# Seminar: Designing a Minibinder Against an Acetyltransferase Domain

Our target is an N-acetyltransferase domain-containing protein from Acidobacteriota, and the sequence here may be one domain of it. Enzymes of this broad family typically transfer an acetyl group from acetyl-CoA to a substrate.

Target sequence: MNLRIEPLTRIHNRKAFSCSDETVDQFLRQKAMQDQELDLSRTMVLTNTAHDPTGIIGYHTLAITQIPQEQIPNDRPKIKRGIPVILLGQLGIDSEYQGMGYGERMLTDAQSRVCDIAAKVGVRAMILDARTERLASWYESHGFIRLAGSMRMVKRIETIKLEFL

The binder is a 63-residue minibinder, and it meets the target mainly through two helices.

Starting binder sequence: SEKEKKLEKLIEELGKDYERDWREYLKEEGIDIDSDEGKEIRKDYMDSYKSRANYLIKEFNKQ

Structure prediction before any mutation:
């Protein structure tokens, strides 16, 4: 087994990927390369080069955006401008590989990359919109905080950094 | 320990960020640092910093 997390390229078999969430499947198949080529996001894929170097076990997509300060729990008072954050726009694991810890591996990789980005530019938090209540509970177990009345979840940069000390 | 030193540095850098942020806020709003309003804003920021630092220490001790 030779697992690698690497940038999405044209050699990766996007068509075969299925995580049973059609929105996540279709984003990888139809949007991920286009958005990457337009510099709107970056997609990383998990592959096993010892088995199938083109097969996508899982993927995540990161993009920069801004949110109102009040969406960041316990943040600094009285900031008037949009707060720069990294959006985890997509996270999916192929159905054949679910329940094997690859989701945690991809989330850890995403958080590590957010820390690297935060070392170079201003970033206050990582955000996502959970697709289901079960996924929201899973993200909560990894330190994300769910905003009231919403599927949006937030994890502040210093909390993420704590995990990589 | 090495991890404890890294935690102390993380908390110290966070404190510097909070101090910069309230100073920048006062400057942008034209609020005198020595006024009652300026002192209140500084206190709000530093109380928020203390709360956040305590949270990080608590989470560190769970690892």
């Amino acid at each position: 087994m030779n697992l690698r997390i690497e940038p999405l390229t044209r050699i990766h078999n996007r068509k075969a990927f299925s995580c049973s969430d059609e929105t996540v499947d279709q984003f990888l198949r139809q949007k991920a390369m286009q958005d990457q080529e337009l510099d709107l996001s970056r997609t990383m894929v998990l592959t096993n080069t010892a088995h199938d170097p083109t097969g996508i076990i899982g993927y995540h997509t990161l993009a920069i955006t801004q949110i109102p300060q009040e969406q960041i729990p316990n943040d600094r008072p009285k900031i008037k401008r949009g707060i720069p954050v990294i959006l985890l726009g997509q996270l999916g694991i192929d159905s054949e590989y679910q329940g094997m810890g690859y989701g945690e591996r991809m989330l850890t990789d995403a958080q590590s990359r957010v820390c690297d980005i935060a070392a170079k530019v201003g970033v206050r938090a990582m955000i996502l919109d959970a697709r289901t209540e079960r996924l929201a509970s899973w993200y909560e177990s990894h330190g994300f905080i769910r905003l009231a009345g919403s599927m949006r979840m937030v994890k502040r940069i210093e909390t993420i950094k704590l995990e990589f000390l | 320990s090495e991890k404890e030193k890294k935690l102390e540095k993380l908390i110290e850098e966070l404190g510097k960020d909070y101090e910069r942020d309230w100073r920048e806020y006062l400057k942008e709003e034209g609020i005198d640092i020595d006024s009652d309003e300026g002192k209140e804003i500084r206190k709000d920021y530093m109380d928020s910093y203390k709360s956040r630092a305590n949270y990080l220490i608590k989470e560190f001790n769970k690892q």

Everything you hear today, structures and binding effects alike, is computed; nothing has been measured.

Look at the site first. One part is the target loop from N74 to R81, rich in positive charge. Another runs from strand residue R156 through E158 and T159 to L162 and L165, mixing charge, polarity and grease. R124, G143 and I145 lie nearby. On the binder, helix 1 supplies L10, Y18, D21 and E29, among others, while helix 2 supplies Y45, R52, L56 and F60. Each mutant is compared with the running best, which at the outset is the starting design.

## 1. E28->K and Y55->V

This mutant changes E28 on helix 1 and Y55 on helix 2. Predicted binding is greatly reduced, so the starting design remains the running best. In that design, binder E28 forms a salt bridge with target R81, while Y55 only grazes T159. The mutant has no reliable modelled pose, so its new contacts can't be read. A likely problem is K28, which would place positive charge near R81, but the pair doesn't isolate it.

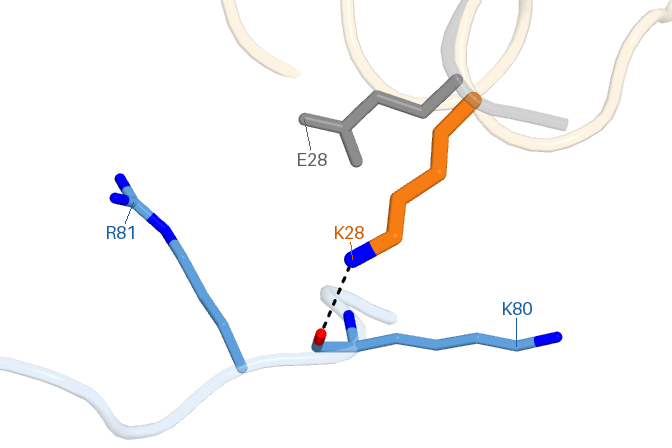
Close-up of E28->K, with the old side chain in gray, the new one in orange, and target residues K80 and R81 in blue. These views use one predicted model apiece and draw its polar contacts as dashes; a bond that most other predictions lack is treated as absent in the text.

## 2. K3->F and I41->T

Here K3, near the start of helix 1, becomes aromatic, and I41 on helix 2 becomes smaller and polar. Again, predicted binding falls sharply, and the running best is unchanged. Before the mutations, K3 lightly touches target L165 and I41 lightly touches K78. Neither contact is large, and the mutant's placement is too uncertain to show what replaces them. The contacts don't explain so big a drop.

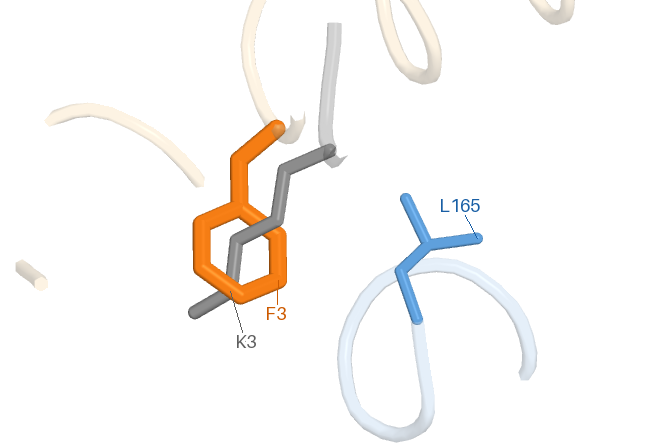
Close-up of K3->F beside target residue L165.

## 3. D21->L and L56->F

One mutation removes a charge from helix 1; the other enlarges a greasy residue on helix 2. The model predicts much weaker binding, and we stay with the starting design. Binder D21 had salt bridges to target R76 and R124, and L56 packed against E158. Leucine can't form those salt bridges, which plausibly hurts. The phenylalanine may contribute too, and without a dependable pose we can't divide the blame.

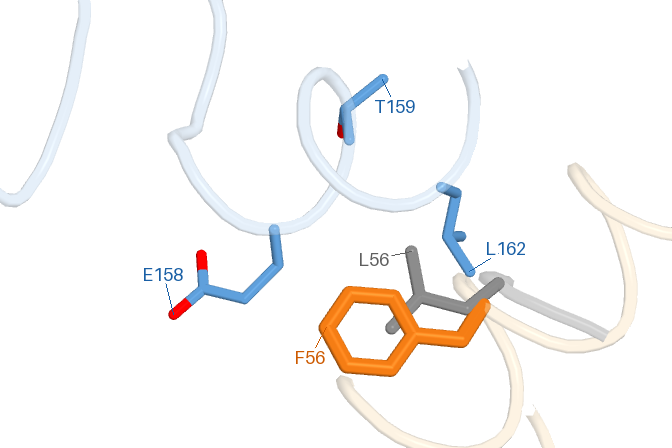
Close-up of L56->F with target residues E158, T159 and L162.

## 4. E28->Q and Q63->F

We return to position 28, now with a neutral side chain, and add an aromatic at the C-terminal end. Predicted binding is reduced, plainly rather than drastically, so this mutant is set aside. E28 loses its salt bridge to target R81, and Q28 makes no lasting contact. Q63 had brushed L162 and E163; F63 doesn't hold on to either. The lost charge pairing may matter, but the two mutations arrive together.

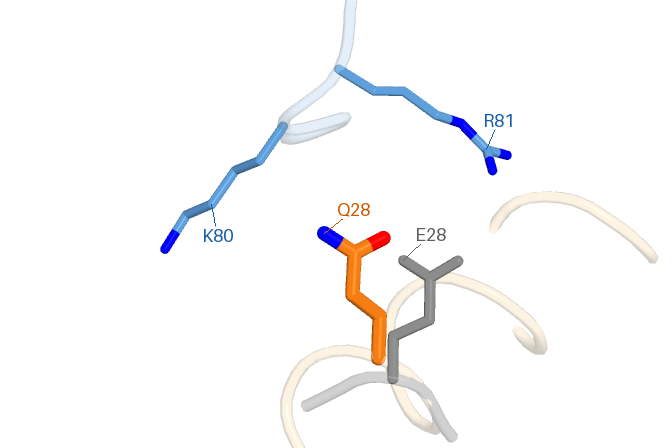
Close-up of E28->Q with target residues K80 and R81.

## 5. D21->E, E29->L, R52->L and E59->A

Four mutations, two on each helix. Predicted binding is heavily reduced, and the starting design carries on. R52 had the richest contacts: packing on target R156 and E158, a salt bridge with E158 and an H-bond to T159, despite like charge near R156. Leucine can't replace the salt bridge or the H-bond. E29 also loses its salt bridge with K80, E59 had only a slight touch on L162, and D21->E keeps its charge. With no trustworthy pose, the share of each stays open.

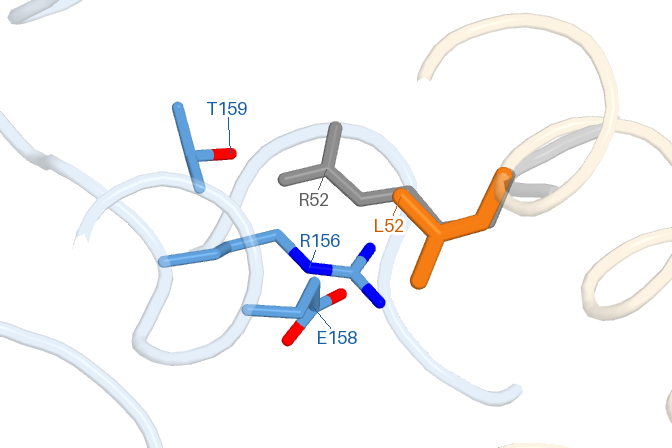
Close-up of R52->L, laid onto the earlier design's pose, with target residues R156, E158 and T159.

## 6. G38->A and R52->Y

Position 52 now becomes tyrosine, alongside a small change at 38. Predicted binding is greatly improved, and this mutant becomes the running best. Y52 packs on target N74, R156 and E158, and H-bonds to both the side chain and the backbone of T159. An aromatic ring with a hydroxyl seems to suit this mixed patch, and it removes the like charge near R156. Elsewhere, K3 now packs on L165, while L7 loses its packing there. Position 38 touches nothing before or after, though its effect isn't isolated.

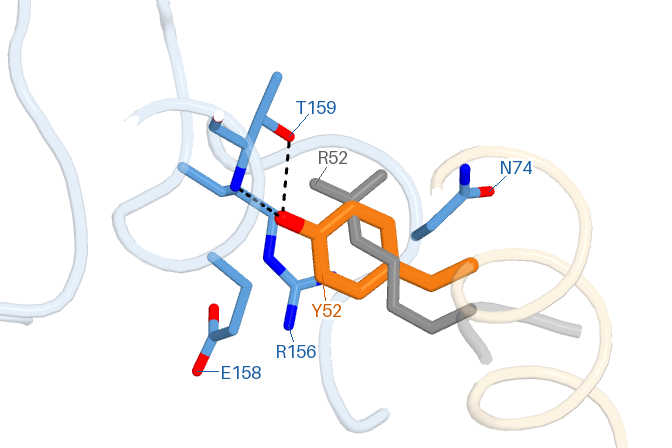
Close-up of R52->Y with target residues N74, R156, E158 and T159.

## 7. K3->G and E59->L

From the new running best, K3 loses its whole side chain and E59 swaps charge for grease. The prediction is a large loss of binding; the running best holds. K3 had been packing on target L165, and glycine has no side chain to do that. E59 only skims L162, so its contact says little about the effect of leucine. The mutant's pose is uncertain, and the two effects can't be separated.

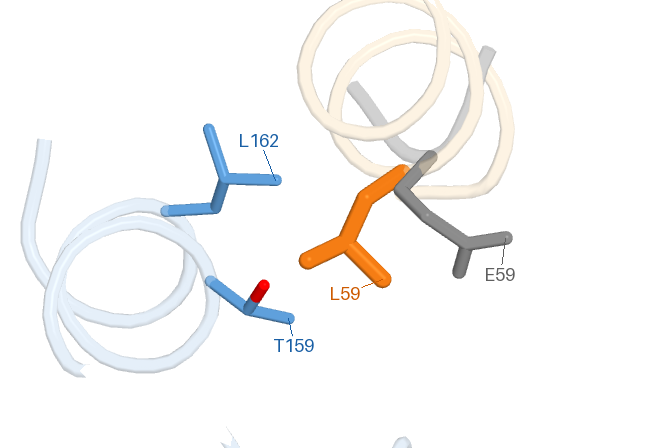
Close-up of E59->L, laid onto the earlier design's pose, with target residues T159 and L162.

## 8. L10->Y, R20->Q, Y52->W and Y55->F

This mutant makes four mutations, three involving aromatic residues. Much weaker binding is predicted, and nothing is carried forward. L10 had packed on target E158 and K161, while Y52 had its T159 H-bonds. Tryptophan lacks tyrosine's hydroxyl, a plausible cost at 52. R20 sat near like-charged R76, so losing that charge doesn't obviously explain harm. No firm pose tells us which mutation dominates.

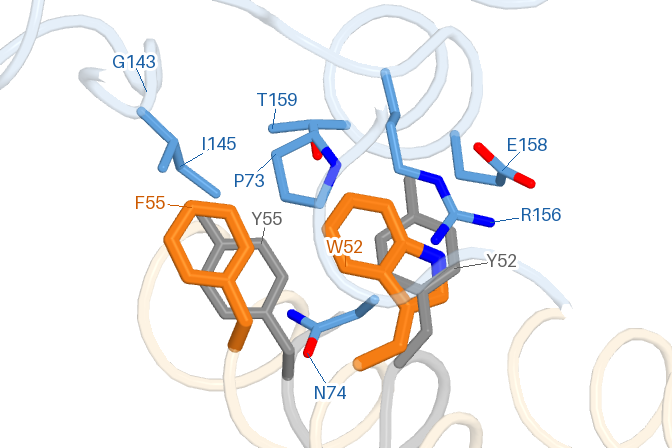
Close-up of Y52->W and Y55->F with target residues P73, N74, G143, I145, R156, E158 and T159.

## 9. K3->M and Q63->I

Both mutations put a greasy side chain where a polar one stood. Predicted binding drops a long way, leaving the running best in place. K3 packs on target L165, and Q63 H-bonds to the backbone of L162. Isoleucine can't make that H-bond, which may be part of the cost. Methionine could in principle still pack on L165, so the contacts leave its role unclear.

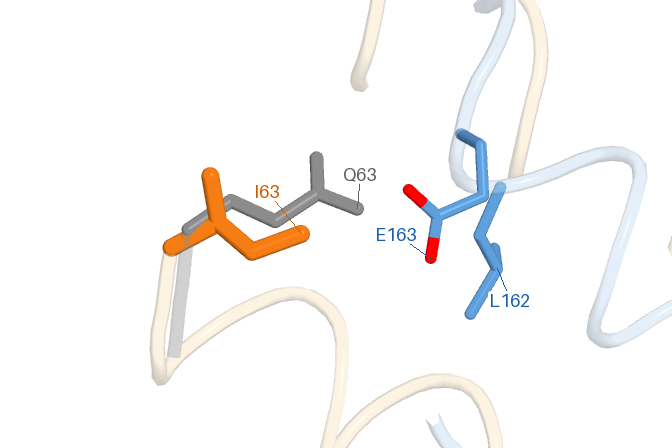
Close-up of Q63->I, laid onto the earlier design's pose, with target residues L162 and E163.

## 10. Y45->D and Y52->E

Two tyrosines on helix 2 become acids. The model foresees a severe reduction in binding, and the running best stands. Y45 had packed on target R76 and P77 and H-bonded to the backbone of P77; Y52 had packed on N74, R156 and E158. Both positions lose an aromatic ring, the likeliest shared cause. E52 would also bring negative charge towards E158, though the modelled pose is too unsure to confirm it.

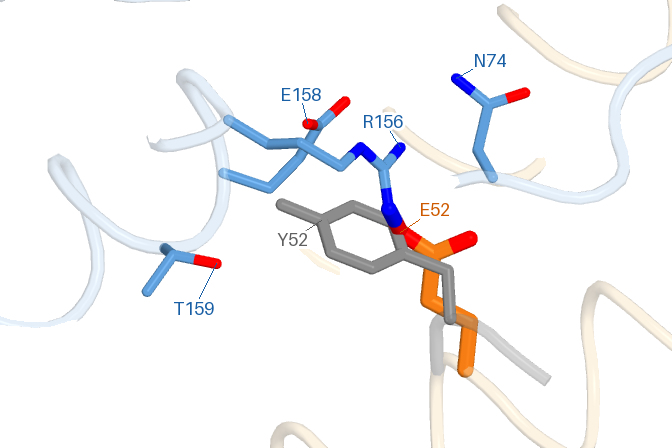
Close-up of Y52->E with target residues N74, R156, E158 and T159.

## 11. S48->A and Y52->W

Tryptophan returns at 52, this time beside a mutation that removes the hydroxyl of S48. Predicted binding is strongly reduced, and the mutant is dropped. Its contacts are readable: W52 packs on target P73, N74, I145 and R156, but loses E158 and both H-bonds to T159. A48 still packs on N74 but loses S48's H-bonds to the backbones of N74 and D75. More grease contact apparently doesn't repay the lost polar contacts, whichever position costs more.

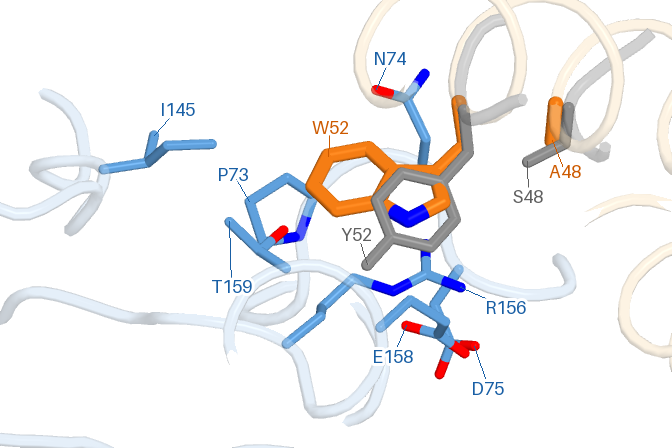
Close-up of Y52->W and S48->A with target residues P73, N74, D75, I145, R156, E158 and T159.

## 12. S48->G and E59->D

S48 now becomes glycine, and E59 becomes a shorter acid. Once more a large fall in binding is predicted, so we keep the running best. Glycine can't supply the side-chain H-bonds that S48 made to the backbones of target N74 and D75, a reasonable suspect. E59 barely meets L162, and aspartate preserves its charge. Still, the mutant lacks a dependable pose, and neither mutation is tested alone.

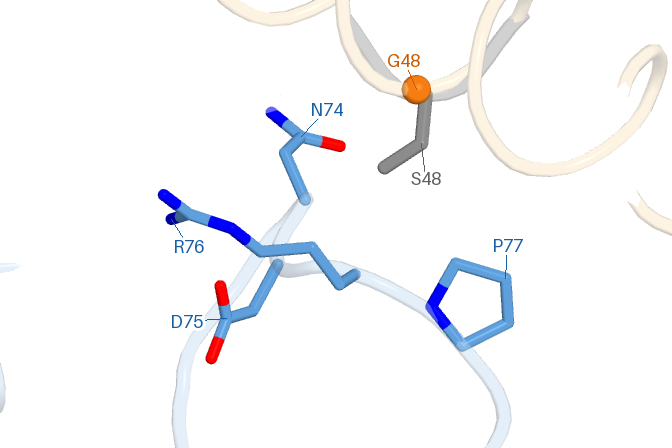
Close-up of S48->G, laid onto the earlier design's pose, with target residues N74, D75, R76 and P77.

## 13. K3->W and E29->A

A large aromatic goes in at 3, and a charge comes out at 29. Predicted binding is again far lower, and the running best remains. E29 forms a salt bridge with target K80 that alanine can't make, so that loss may contribute. K3 had packed on L165. A tryptophan might have offered more surface there, but no convincing pose shows it doing so.

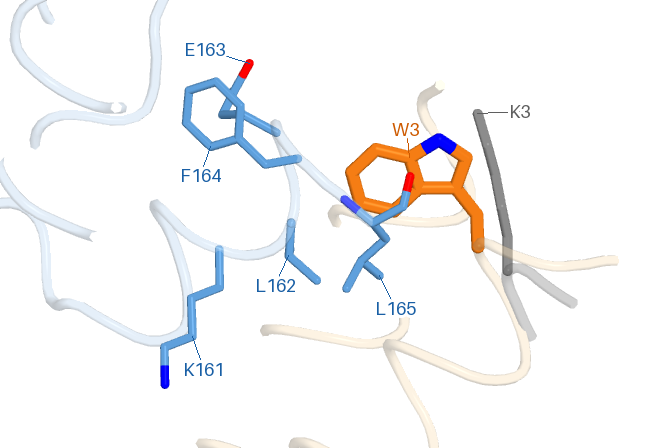
Close-up of K3->W, laid onto the earlier design's pose, with target residues K161, L162, E163, F164 and L165.

## 14. S48->W and L56->R

On helix 2, a small polar residue becomes very large and a greasy one becomes charged. Predicted binding is markedly reduced; this mutant goes no further. S48 had its two backbone H-bonds, while L56 packed on target E158, T159 and L162. The bulk of W48 may be hard to fit where serine sat. R56 might pair with E158, but there is no reliable pose in which to check, so the split remains unknown.

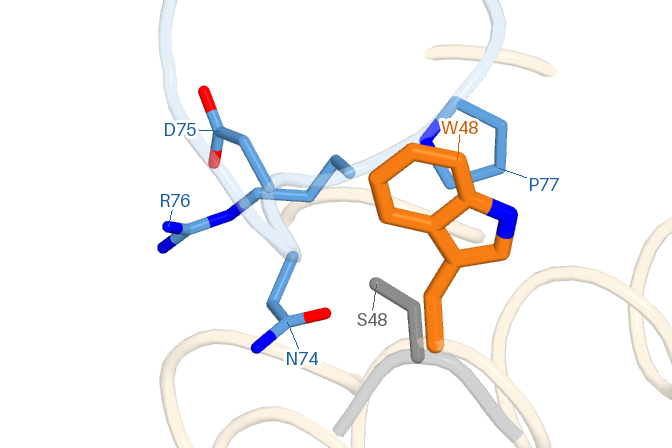
Close-up of S48->W, laid onto the earlier design's pose, with target residues N74, D75, R76 and P77.

## 15. L7->F, E12->S, K16->E and E28->Q

All four mutations sit on helix 1. Predicted binding is improved, by a clear but not dramatic step, and this mutant takes over as the running best. L7 had only a light touch on target L162 and L165; F7 packs on both. The larger aromatic surface plausibly helps. Positions 12 and 16 make no lasting target contacts, and Q28 gives up the salt bridge to R81 for a light touch. The group wins together, so F7 can't claim sole credit.

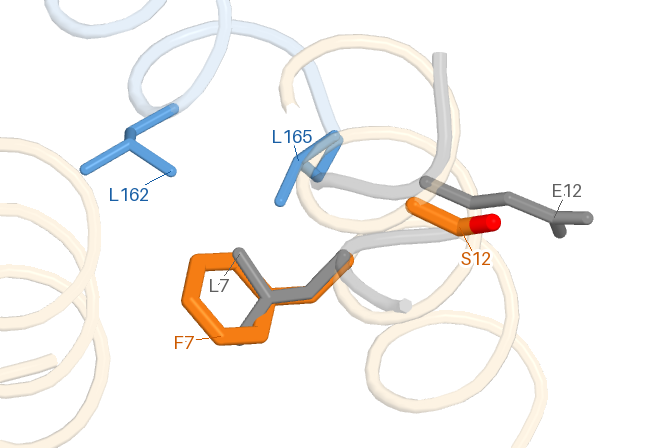
Close-up of L7->F and E12->S with target residues L162 and L165.

## 16. L10->R and Y25->T

Helix 1 now loses a leucine and a tyrosine. Predicted binding is much reduced, and the running best is retained. R10 H-bonds to the backbone of target K161 and packs on K161 and L165, but L10's packing on E158 is gone. T25 only grazes K78, where Y25 had packed. Positive charge beside K161 is a possible penalty. K6 and L14 also lose their packing, so the damage spreads beyond the mutated positions.

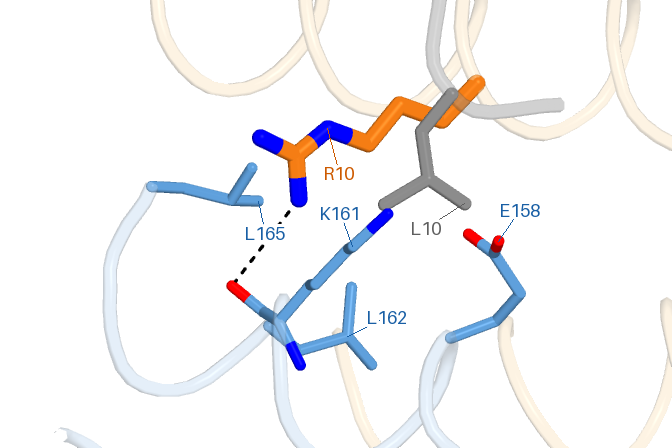
Close-up of L10->R with target residues E158, K161, L162 and L165.

## 17. Y45->A and Y52->F

Y45 is cut back to alanine, and Y52 keeps its ring but loses its hydroxyl. Predicted binding is reduced, a plain loss rather than a collapse, so the running best continues. F52 still packs on target R156 and E158, but N74 and the T159 H-bonds are lost. A45 barely reaches P77. Y18 gains contacts with R76 and P77, evidently without making up the difference. Missing hydroxyls at both positions fit the result, but so does the missing ring at 45.

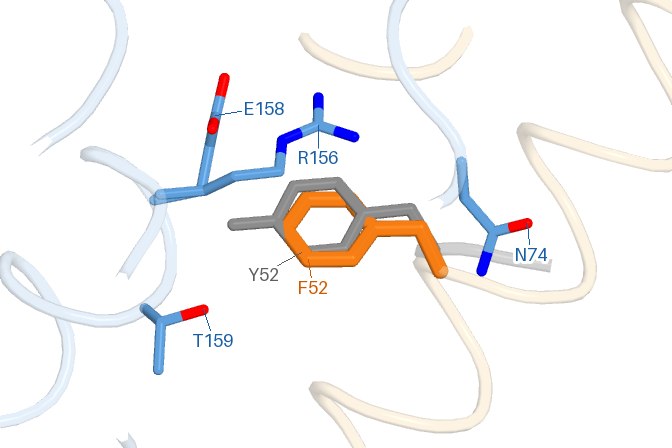
Close-up of Y52->F with target residues N74, R156, E158 and T159.

## 18. Y18->F and F60->Y

One hydroxyl leaves helix 1 and another appears on helix 2. Predicted binding is greatly reduced, and the running best survives. Y18 had H-bonded to target R156 and to the backbone of N74, and packed on D75 and R76; F18 keeps no lasting contact. Losing the hydroxyl is a sensible explanation. Y60 still packs on L165, as F60 did, though its added polarity isn't tested separately.

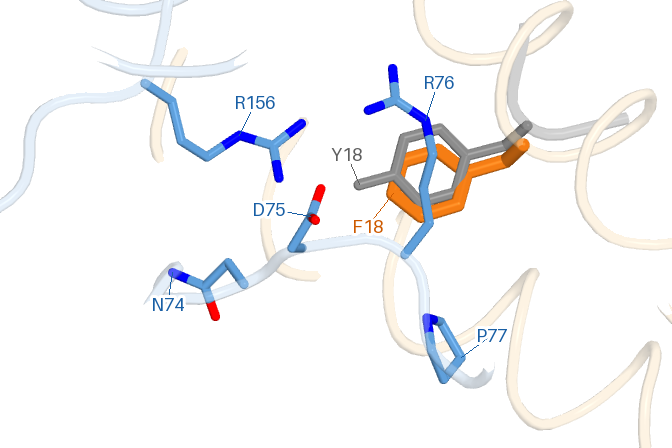
Close-up of Y18->F with target residues N74, D75, R76, P77 and R156.

## What this target wants

The overall best is the mutant from section 15, which also carries G38->A and R52->Y from section 6. Its predicted binding is far better than the starting design's.

Best binder sequence: SEKEKKFEKLISELGEDYERDWREYLKQEGIDIDSDEAKEIRKDYMDSYKSYANYLIKEFNKQ

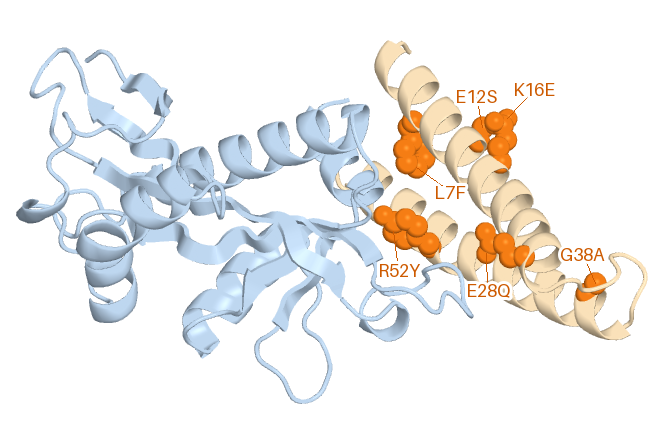
The whole final complex, with the target in pale blue, the binder in pale orange, and side chains that differ from the start as orange spheres.

The predictions favor tyrosine at binder position 52, where a ring meets target N74, R156 and E158 while H-bonds reach T159. Arginine is workable but weaker; leucine, tryptophan, glutamate and phenylalanine all appear in losing combinations. Tyrosines at 18 and 45 also look worth keeping, for both ring packing and H-bonds around N74 to P77 and R156.

Near target L162 and L165, the predictions favor greasy contact from F7 and F60, with L10 and L56 packing close by around E158 and K161. But more grease isn't a general rule: phenylalanine, methionine and tryptophan at position 3 all sit in losing pairs, as does glycine, so lysine is the safer choice there.

Keep S48 small and polar, since alanine, glycine and tryptophan all accompany large losses. Acids at 21 and 29 suit the positive loop, though neither is tested alone. At 28, avoid lysine; glutamine appears in both a losing and a winning group, so that salt bridge seems dispensable. Q63 is better left polar. Most mutations came in company, so treat these as working preferences, and test single changes before leaning on any one of them.